# Side-chain requirements of a minibinder against NusB

A protein surface that mixes hydrophobic side chains with charged ones poses a twofold problem: a binder must cover the nonpolar groups while leaving the polar groups solvated or paired. The target here, transcription antitermination protein NusB from a candidate division WOR-3 bacterium, presents such a surface to a 65-residue minibinder with two helices. All structures and outcomes are computed predictions, with no laboratory measurement behind them.

Target sequence: MGIAESRRVARELALMVVYCSKVKERLKARDCEKEVLSLLDEEDLQISKVDEEAKRFYKKLIDAYEEHKDKALELIGQHLERWEIERMNPLDLAILELGVCELLGIGDVTYKVTISEAVNLAKKFSSNRAPLLVNAVMDSIAKTLGLAQ

Starting binder: MEELFVAFLETARPEIRRYRAAAADDDDDDEARRRRSRRAALSILLSRFRQFGKVANEYWAWRQR

Here is the predicted structure of the unmutated complex.
Amino acid sequence: MGIAESRRVARELALMVVYCSKVKERLKARDCEKEVLSLLDEEDLQISKVDEEAKRFYKKLIDAYEEHKDKALELIGQHLERWEIERMNPLDLAILELGVCELLGIGDVTYKVTISEAVNLAKKFSSNRAPLLVNAVMDSIAKTLGLAQ
Amino acid sequence: MEELFVAFLETARPEIRRYRAAAADDDDDDEARRRRSRRAALSILLSRFRQFGKVANEYWAWRQR
Repeated sequence: MGIAESRRVARELALMVVYCSKVKERLKARDCEKEVLSLLDEEDLQISKVDEEAKRFYKKLIDAYEEHKDKALELIGQHLERWEIERMNPLDLAILELGVCELLGIGDVTYKVTISEAVNLAKKFSSNRAPLLVNAVMDSIAKTLGLAQ
Repeated sequence: MEELFVAFLETARPEIRRYRAAAADDDDDDEARRRRSRRAALSILLSRFRQFGKVANEYWAWRQR
């Protein structure tokens, strides 16, 4: 598994965990992580050399989410109306939160890759309209953060 | 939405466990096969989550009408 594919797997697993915390009110991502990973033996993420990057990047994503989620929600709220956020599919909001947390806390890839991968999550897991929303919001946030000159 | 996600977890769990139990009984000394089994379990989980996402999206859209 190449590095890019390992990171995609990591993002997909992180999305599931973050989504769990969005729909199971009051649970933090780490609590949901326990539930999701219980479906897999801990050794399913156990690094053989092939999976080591996925485990490493997944951990960075969850750590960044827990550290930055309040700021990420603030930034999202600057670019969407409150009623738009309240009506948003929790899956789409989870994609946005995870992607913005990656912009804020992870330097392993460029902001363009971060945005592209968030759009890919929306294409793979959500509606036909979600990719356009995710791209527009994250592009605007990247400009606000000074990442897109 | 929580009930749909819980159903997804409970549906996926026995499938993953059954697959792993079958692989363990077959041969325990082939590390390449064990790696394939571990990737298959993760792949099954992510595939089921993708299917769940499409269902959850349809339910959410219907609920907004």

Each variant is made from, and compared with, the best design so far, called the baseline. All replacements are in the binder.

## Contacts with the target's loops

The first variant changes lysine 54 to leucine and asparagine 57 to serine, both in helix 2. Lys54 hydrogen-bonds to the backbone of target Lys123 and Ser126, while Asn57 bonds to target Asn89 and rests against Ser127. Binding is expected to stay level with the baseline, which is retained. Ser57 preserves the Asn89 bond, whereas Leu54 only grazes target Phe125 and Ser126, suggesting that the lysine's bonds are dispensable.

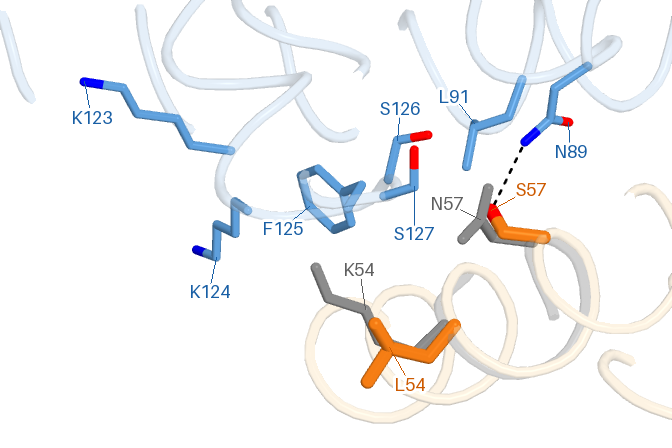
Lysine 54 to leucine and asparagine 57 to serine near target Asn89 and Ser126, with old side chains gray, new ones orange and target residues blue. Throughout, dashed lines are the polar contacts of just the one model drawn; the discussion ignores those that don't recur across predictions.

The next variant changes glutamate 2 to glutamine and tryptophan 60 to serine. Glu2, in helix 1, touches target Lys24; Trp60, in helix 2, covers target Arg87 through Pro90 and bonds to the Arg87 backbone. In prediction, this looks like a step backward. No reliable binding arrangement emerges. Loss of the broad indole ring is a plausible cause, although the replacements are not separated.

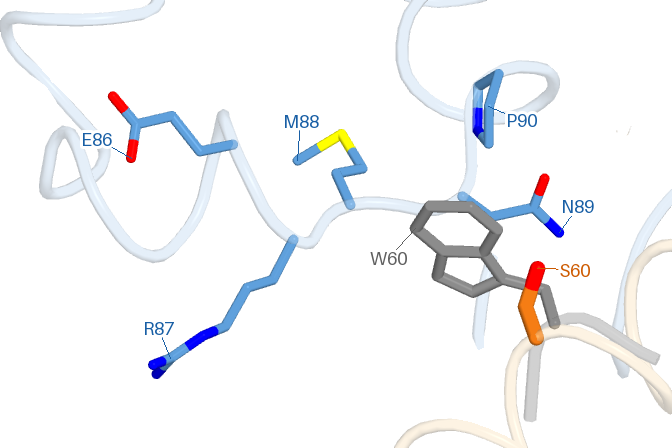
Tryptophan 60 to serine beside target Arg87, Met88, Asn89 and Pro90.

## The helical face and Phe125

In helix 1, valine 6 to tyrosine is paired with arginine 13 to glutamine. Val6 brushes target Lys24, and Arg13 hydrogen-bonds to target Ser38 while lying against Leu39. Here the pair lowers predicted binding. Tyr6 bonds to Lys24, but Gln13 keeps only the Leu39 contact, and binder Phe5 and Leu9 lose target Met16 and Leu39, respectively. Helix 1 may sit less well as a result.

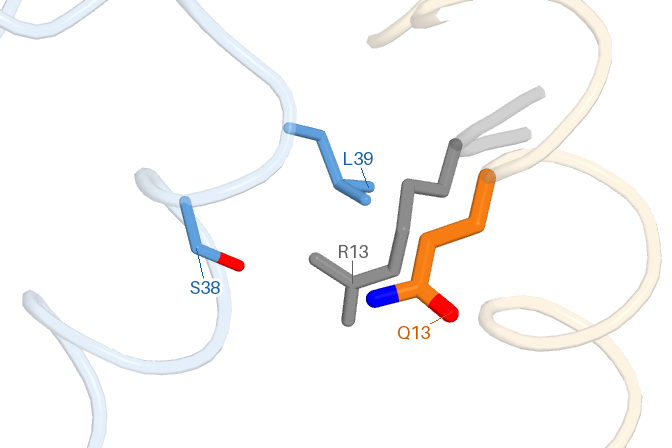
Arginine 13 to glutamine beside target Ser38 and Leu39.

Another variant combines glutamate 2 to leucine, arginine 17 to glutamine and glycine 53 to tyrosine. Glu2 meets target Lys24, Arg17 in helix 1 skims target Ser38, and Gly53 in helix 2 just reaches target Leu91 and Phe125. The predicted outcome for engagement of the target is a large loss. The binder cannot be placed with confidence, so crowding by tyrosine and removal of the charges remain conjectural causes.

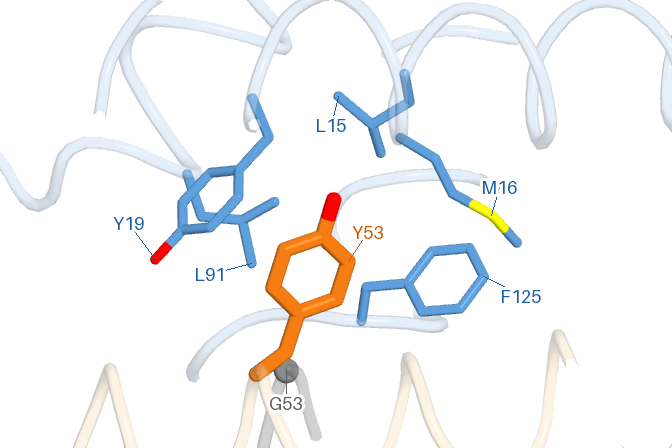
Glycine 53 to tyrosine among target Tyr19, Leu91 and Phe125.

Valine 6 to asparagine comes next, with leucine 46 to isoleucine in helix 2. Val6 lies at the edge of target Lys24, and Leu46 contacts target Glu12. Binding is expected to increase, and this variant becomes the baseline. Asn6 hydrogen-bonds to Lys24, Ile46 adds target Met16 and Phe125, and binder Phe49 reaches target Leu91. Together these gains appear to outweigh the loss of Met16 contacts from binder Phe5 and Phe8 and of the bond from binder Arg13 to target Ser38.

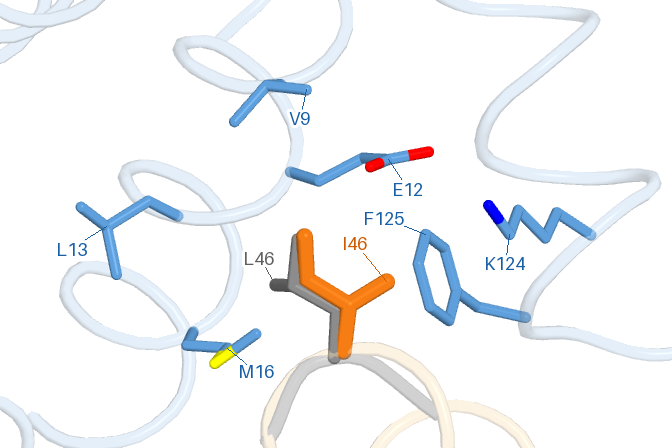
Leucine 46 to isoleucine among target Glu12, Met16 and Phe125.

## The patch around target Tyr19 and Val23

Two neighbours in helix 2 change together, phenylalanine 52 to valine and glycine 53 to methionine. Phe52 leans on target Tyr19, while Gly53 scarcely meets target Leu91 and Phe125. The computed result looks like a wash, and neither replacement is kept. Val52 has no lasting target contact, but Met53 spans Tyr19, Leu91 and Phe125. A gain at one position may cancel a loss at the other.

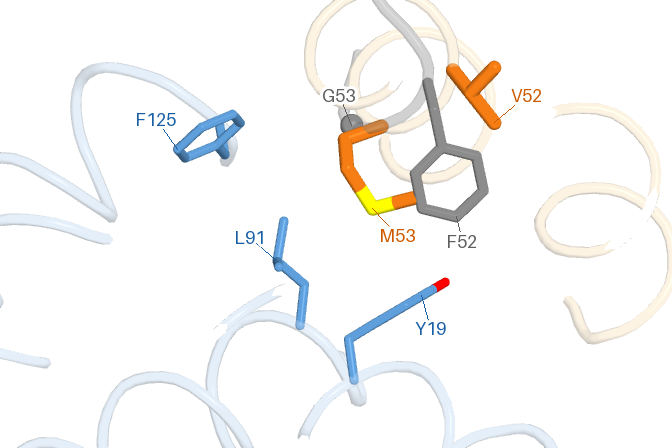
Phenylalanine 52 to valine and glycine 53 to methionine near target Tyr19, Leu91 and Phe125.

The following variant changes methionine 1 to glutamate, isoleucine 16 to methionine and leucine 42 to valine. The terminal Met1 touches target Val23, Ile16 in helix 1 grazes target Leu39, and Leu42 in helix 2 contacts target Leu40. Here the replacements lower modelled binding. All three positions keep their partners, so the contacts do not explain the decline, although a charge beside nonpolar Val23 may be costly.

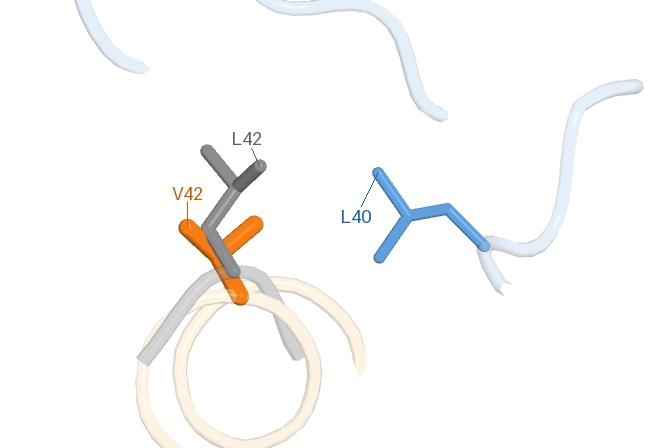
Leucine 42 to valine beside target Leu40.

Phenylalanine 5 to leucine is combined with phenylalanine 52 to asparagine. Both rings contact target Tyr19, and Phe5 also covers target Cys20 and Val23. The computed outcome for engagement is a large loss. Leu5 retains those partners and adds target Lys24, but Asn52 hardly reaches Tyr19, and binder Phe49 loses target Leu91. Reduced aromatic packing around Tyr19 is a likely reason, with each ring's share unknown.

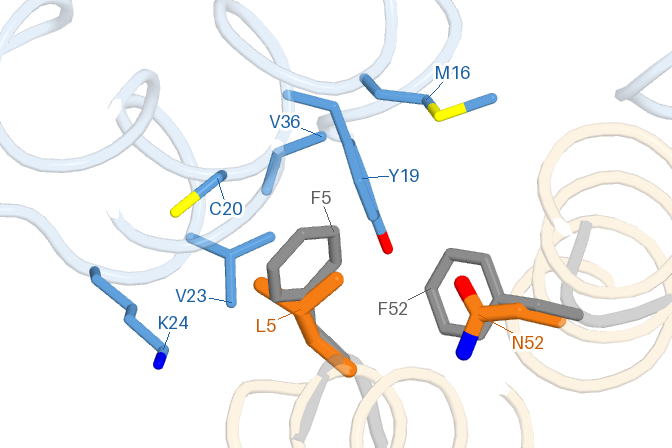
Phenylalanine 5 to leucine and phenylalanine 52 to asparagine near target Tyr19, Cys20 and Val23.

## The Lys124 edge and the periphery

Aspartate 29 to threonine accompanies arginine 50 to glutamine. Asp29, in the binder's connecting loop, has no stable target partner; Arg50, in helix 2, lies against target Lys124 and Phe125. Binding is expected to stay level, and the baseline stands. Gln50 keeps both contacts and hydrogen-bonds to the Lys124 backbone, suggesting that this position does not need a positive charge.

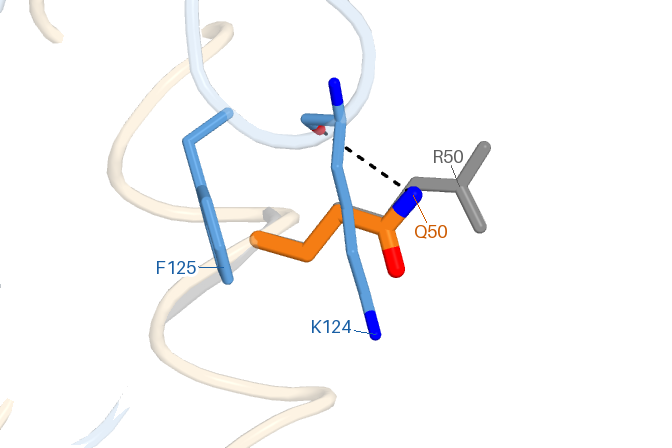
Arginine 50 to glutamine beside target Lys124 and Phe125.

Alanine 23 to valine and aspartate 25 to alanine alter the end of helix 1, where neither residue consistently meets the target. The prediction looks essentially unchanged, so the pair is not carried forward. The new side chains also make no persistent contact, which probably explains the tolerance, even though binder Leu9 and Arg38 lose target Leu39 and Glu43, respectively.

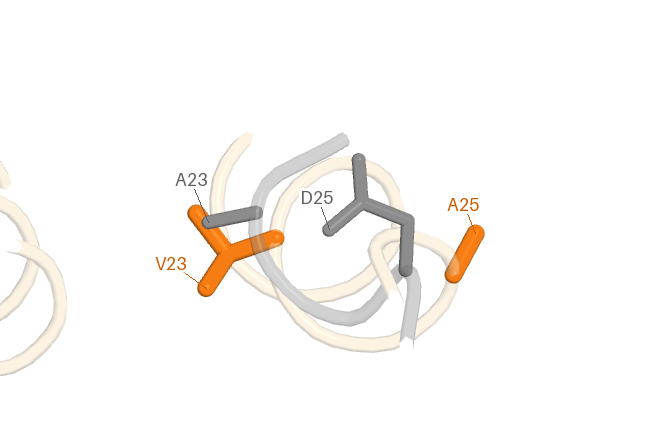
Alanine 23 to valine and aspartate 25 to alanine, with no target residue near enough to draw.

## The binder's amino terminus and helix 2

A further variant pairs methionine 1 to glutamate with phenylalanine 52 to valine. The original residues contact target Val23 and Tyr19, respectively. Here the pair sharply lowers predicted binding. Both contacts persist, but binder Ile46 loses target Met16 and binder Trp60 loses its bond to target Arg87. Val52 is tolerated alongside Met53, so the decline may reflect the absence of that compensation, the charge at position 1, or both.

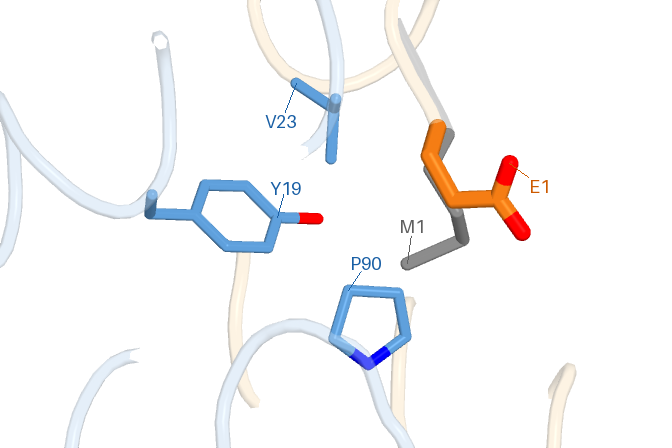
Methionine 1 to glutamate near target Tyr19, Val23 and Pro90.

Methionine 1 to tryptophan is then tested with arginine 50 to tyrosine. Met1 rests on target Val23, and Arg50 on target Lys124 and Phe125. The modelled outcome for engagement is a loss. Both rings keep those partners and Trp1 adds target Pro90, yet binder Leu9, Arg38 and Ile46 lose target Leu39, Glu43 and Met16, respectively. The rigid rings may shift the binder at the expense of packing elsewhere.

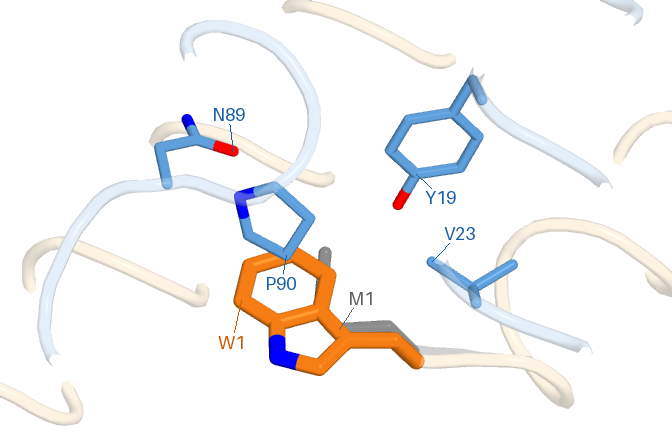
Methionine 1 to tryptophan near target Val23, Asn89 and Pro90.

The next combination is methionine 1 to isoleucine, arginine 13 to histidine and isoleucine 46 to histidine. On the target, Met1 contacts Val23, Arg13 contacts Leu39, and Ile46 contacts Glu12, Met16 and Phe125. Binding is expected to fall far below the baseline. The modelled complex is too uncertain to assign contacts. A polar imidazole may suit Met16 and Phe125 poorly, but the other replacements could contribute.

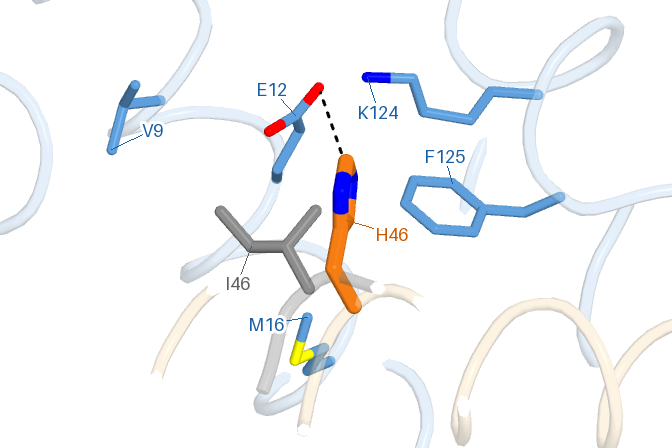
Isoleucine 46 to histidine among target Glu12, Met16 and Phe125.

## Along helix 2 and its surroundings

Alanine 41 to glutamine, arginine 50 to glutamine and glycine 53 to methionine all fall in helix 2. Ala41 skims target Leu40 and Asp44, Arg50 contacts target Lys124 and Phe125, and Gly53 brushes target Leu91 and Phe125. In prediction, this looks like an improvement, and it becomes the baseline. Met53 bridges target Tyr19, Leu91 and Phe125, Gln50 bonds to the Lys124 backbone, and Gln41 only grazes Leu40. Binder Asn57 gains a bond to the Phe125 backbone, while binder Arg20 loses a salt bridge to target Asp41. Adding Met53 with Phe52 still present plausibly helps, although no variant isolates it.

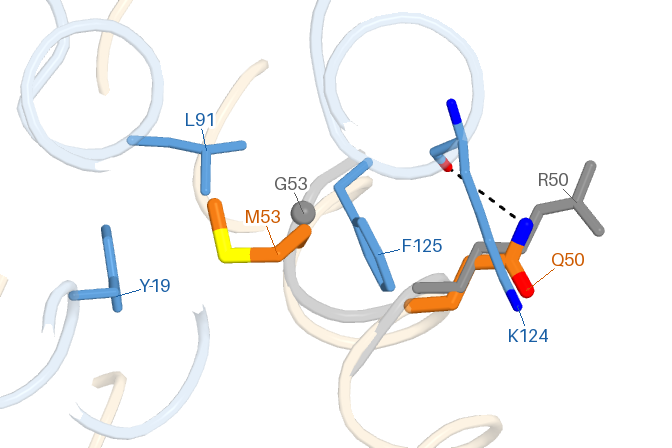
Arginine 50 to glutamine and glycine 53 to methionine near target Tyr19, Leu91, Lys124 and Phe125.

Phenylalanine 8 to isoleucine, in helix 1, joins isoleucine 46 to glutamate and tryptophan 60 to aspartate. In this baseline, Phe8 touches target Met16, Ile46 touches target Glu12, and Trp60 covers target Met88 through Pro90. The predicted outcome for engagement is a large loss. No dependable placement is found. Likely contributors are the removal of hydrophobic surface and repulsion between binder Glu46 and target Glu12.

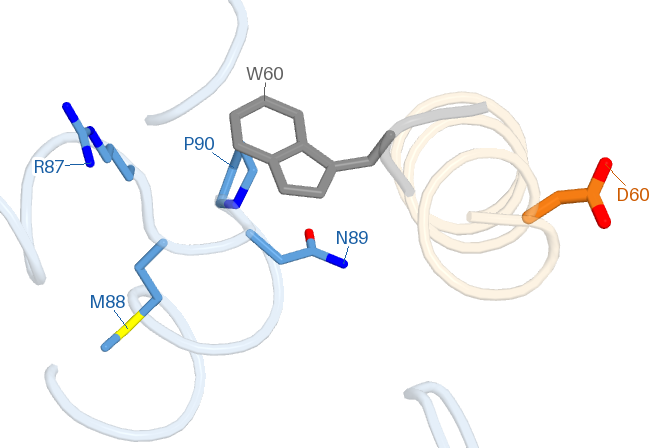
Tryptophan 60 to aspartate near target Arg87 through Pro90, with the variant laid onto the earlier design's pose.

Tyrosine 19 to histidine, in helix 1, is combined with valine 55 to leucine and alanine 61 to aspartate, in helix 2. None of the original residues holds a regular target contact. Binding is expected to stay level, and the baseline is kept. The replacements likewise remain off the interface, probably explaining the tolerance, although binder Phe49 gains target Leu15 and binder Phe52 loses target Tyr19.

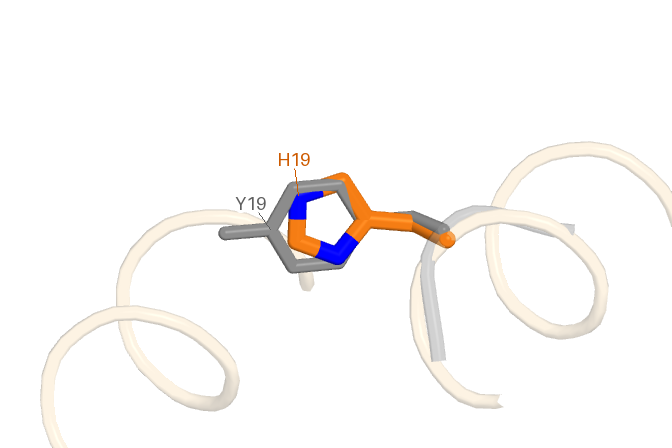
Tyrosine 19 to histidine, with no target residue close enough to show.

## The interface as a whole

The best design carries valine 6 to asparagine, alanine 41 to glutamine, leucine 46 to isoleucine, arginine 50 to glutamine and glycine 53 to methionine. It is predicted to bind far better than the starting design, with moderate confidence in the modelled interface.

Best binder: MEELFNAFLETARPEIRRYRAAAADDDDDDEARRRRSRRAQLSILISRFQQFMKVANEYWAWRQR

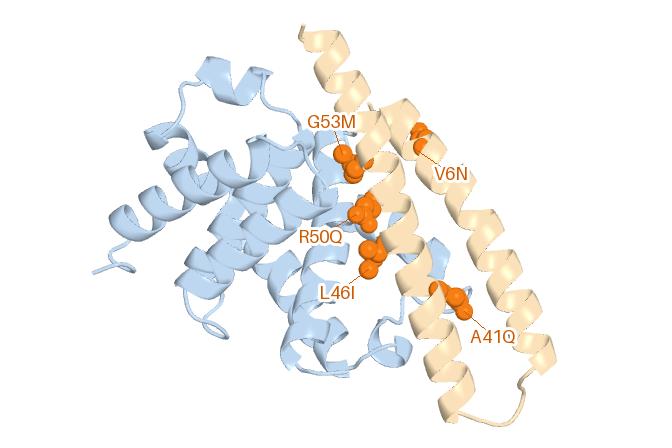
The whole final complex, with the target pale blue, the binder pale orange and side chains that differ from the start as orange spheres.

The predictions favor a hydrophobic core over target Met16, Tyr19, Val23, Leu91 and Phe125. The binder supplies it with aromatic rings at positions 5, 8, 49 and 52, aliphatic side chains at 45 and 46, and flexible methionines at 1 and 53, while Trp60 covers the target loop at Met88 and Asn89. Around this core, the predictions favor neutral hydrogen-bonding groups: Asn6 for target Lys24, Gln50 for the target Lys124 backbone, and Asn57 for target Asn89 and the Phe125 backbone.

Because every variant contains several replacements, the cautions are provisional. The predictions disfavor combinations that put a charge or a bulky ring at position 1, histidine or glutamate at 46, tyrosine at 53, or a small polar residue at 60, as well as those that shrink Phe52 without supplying other cover for target Tyr19.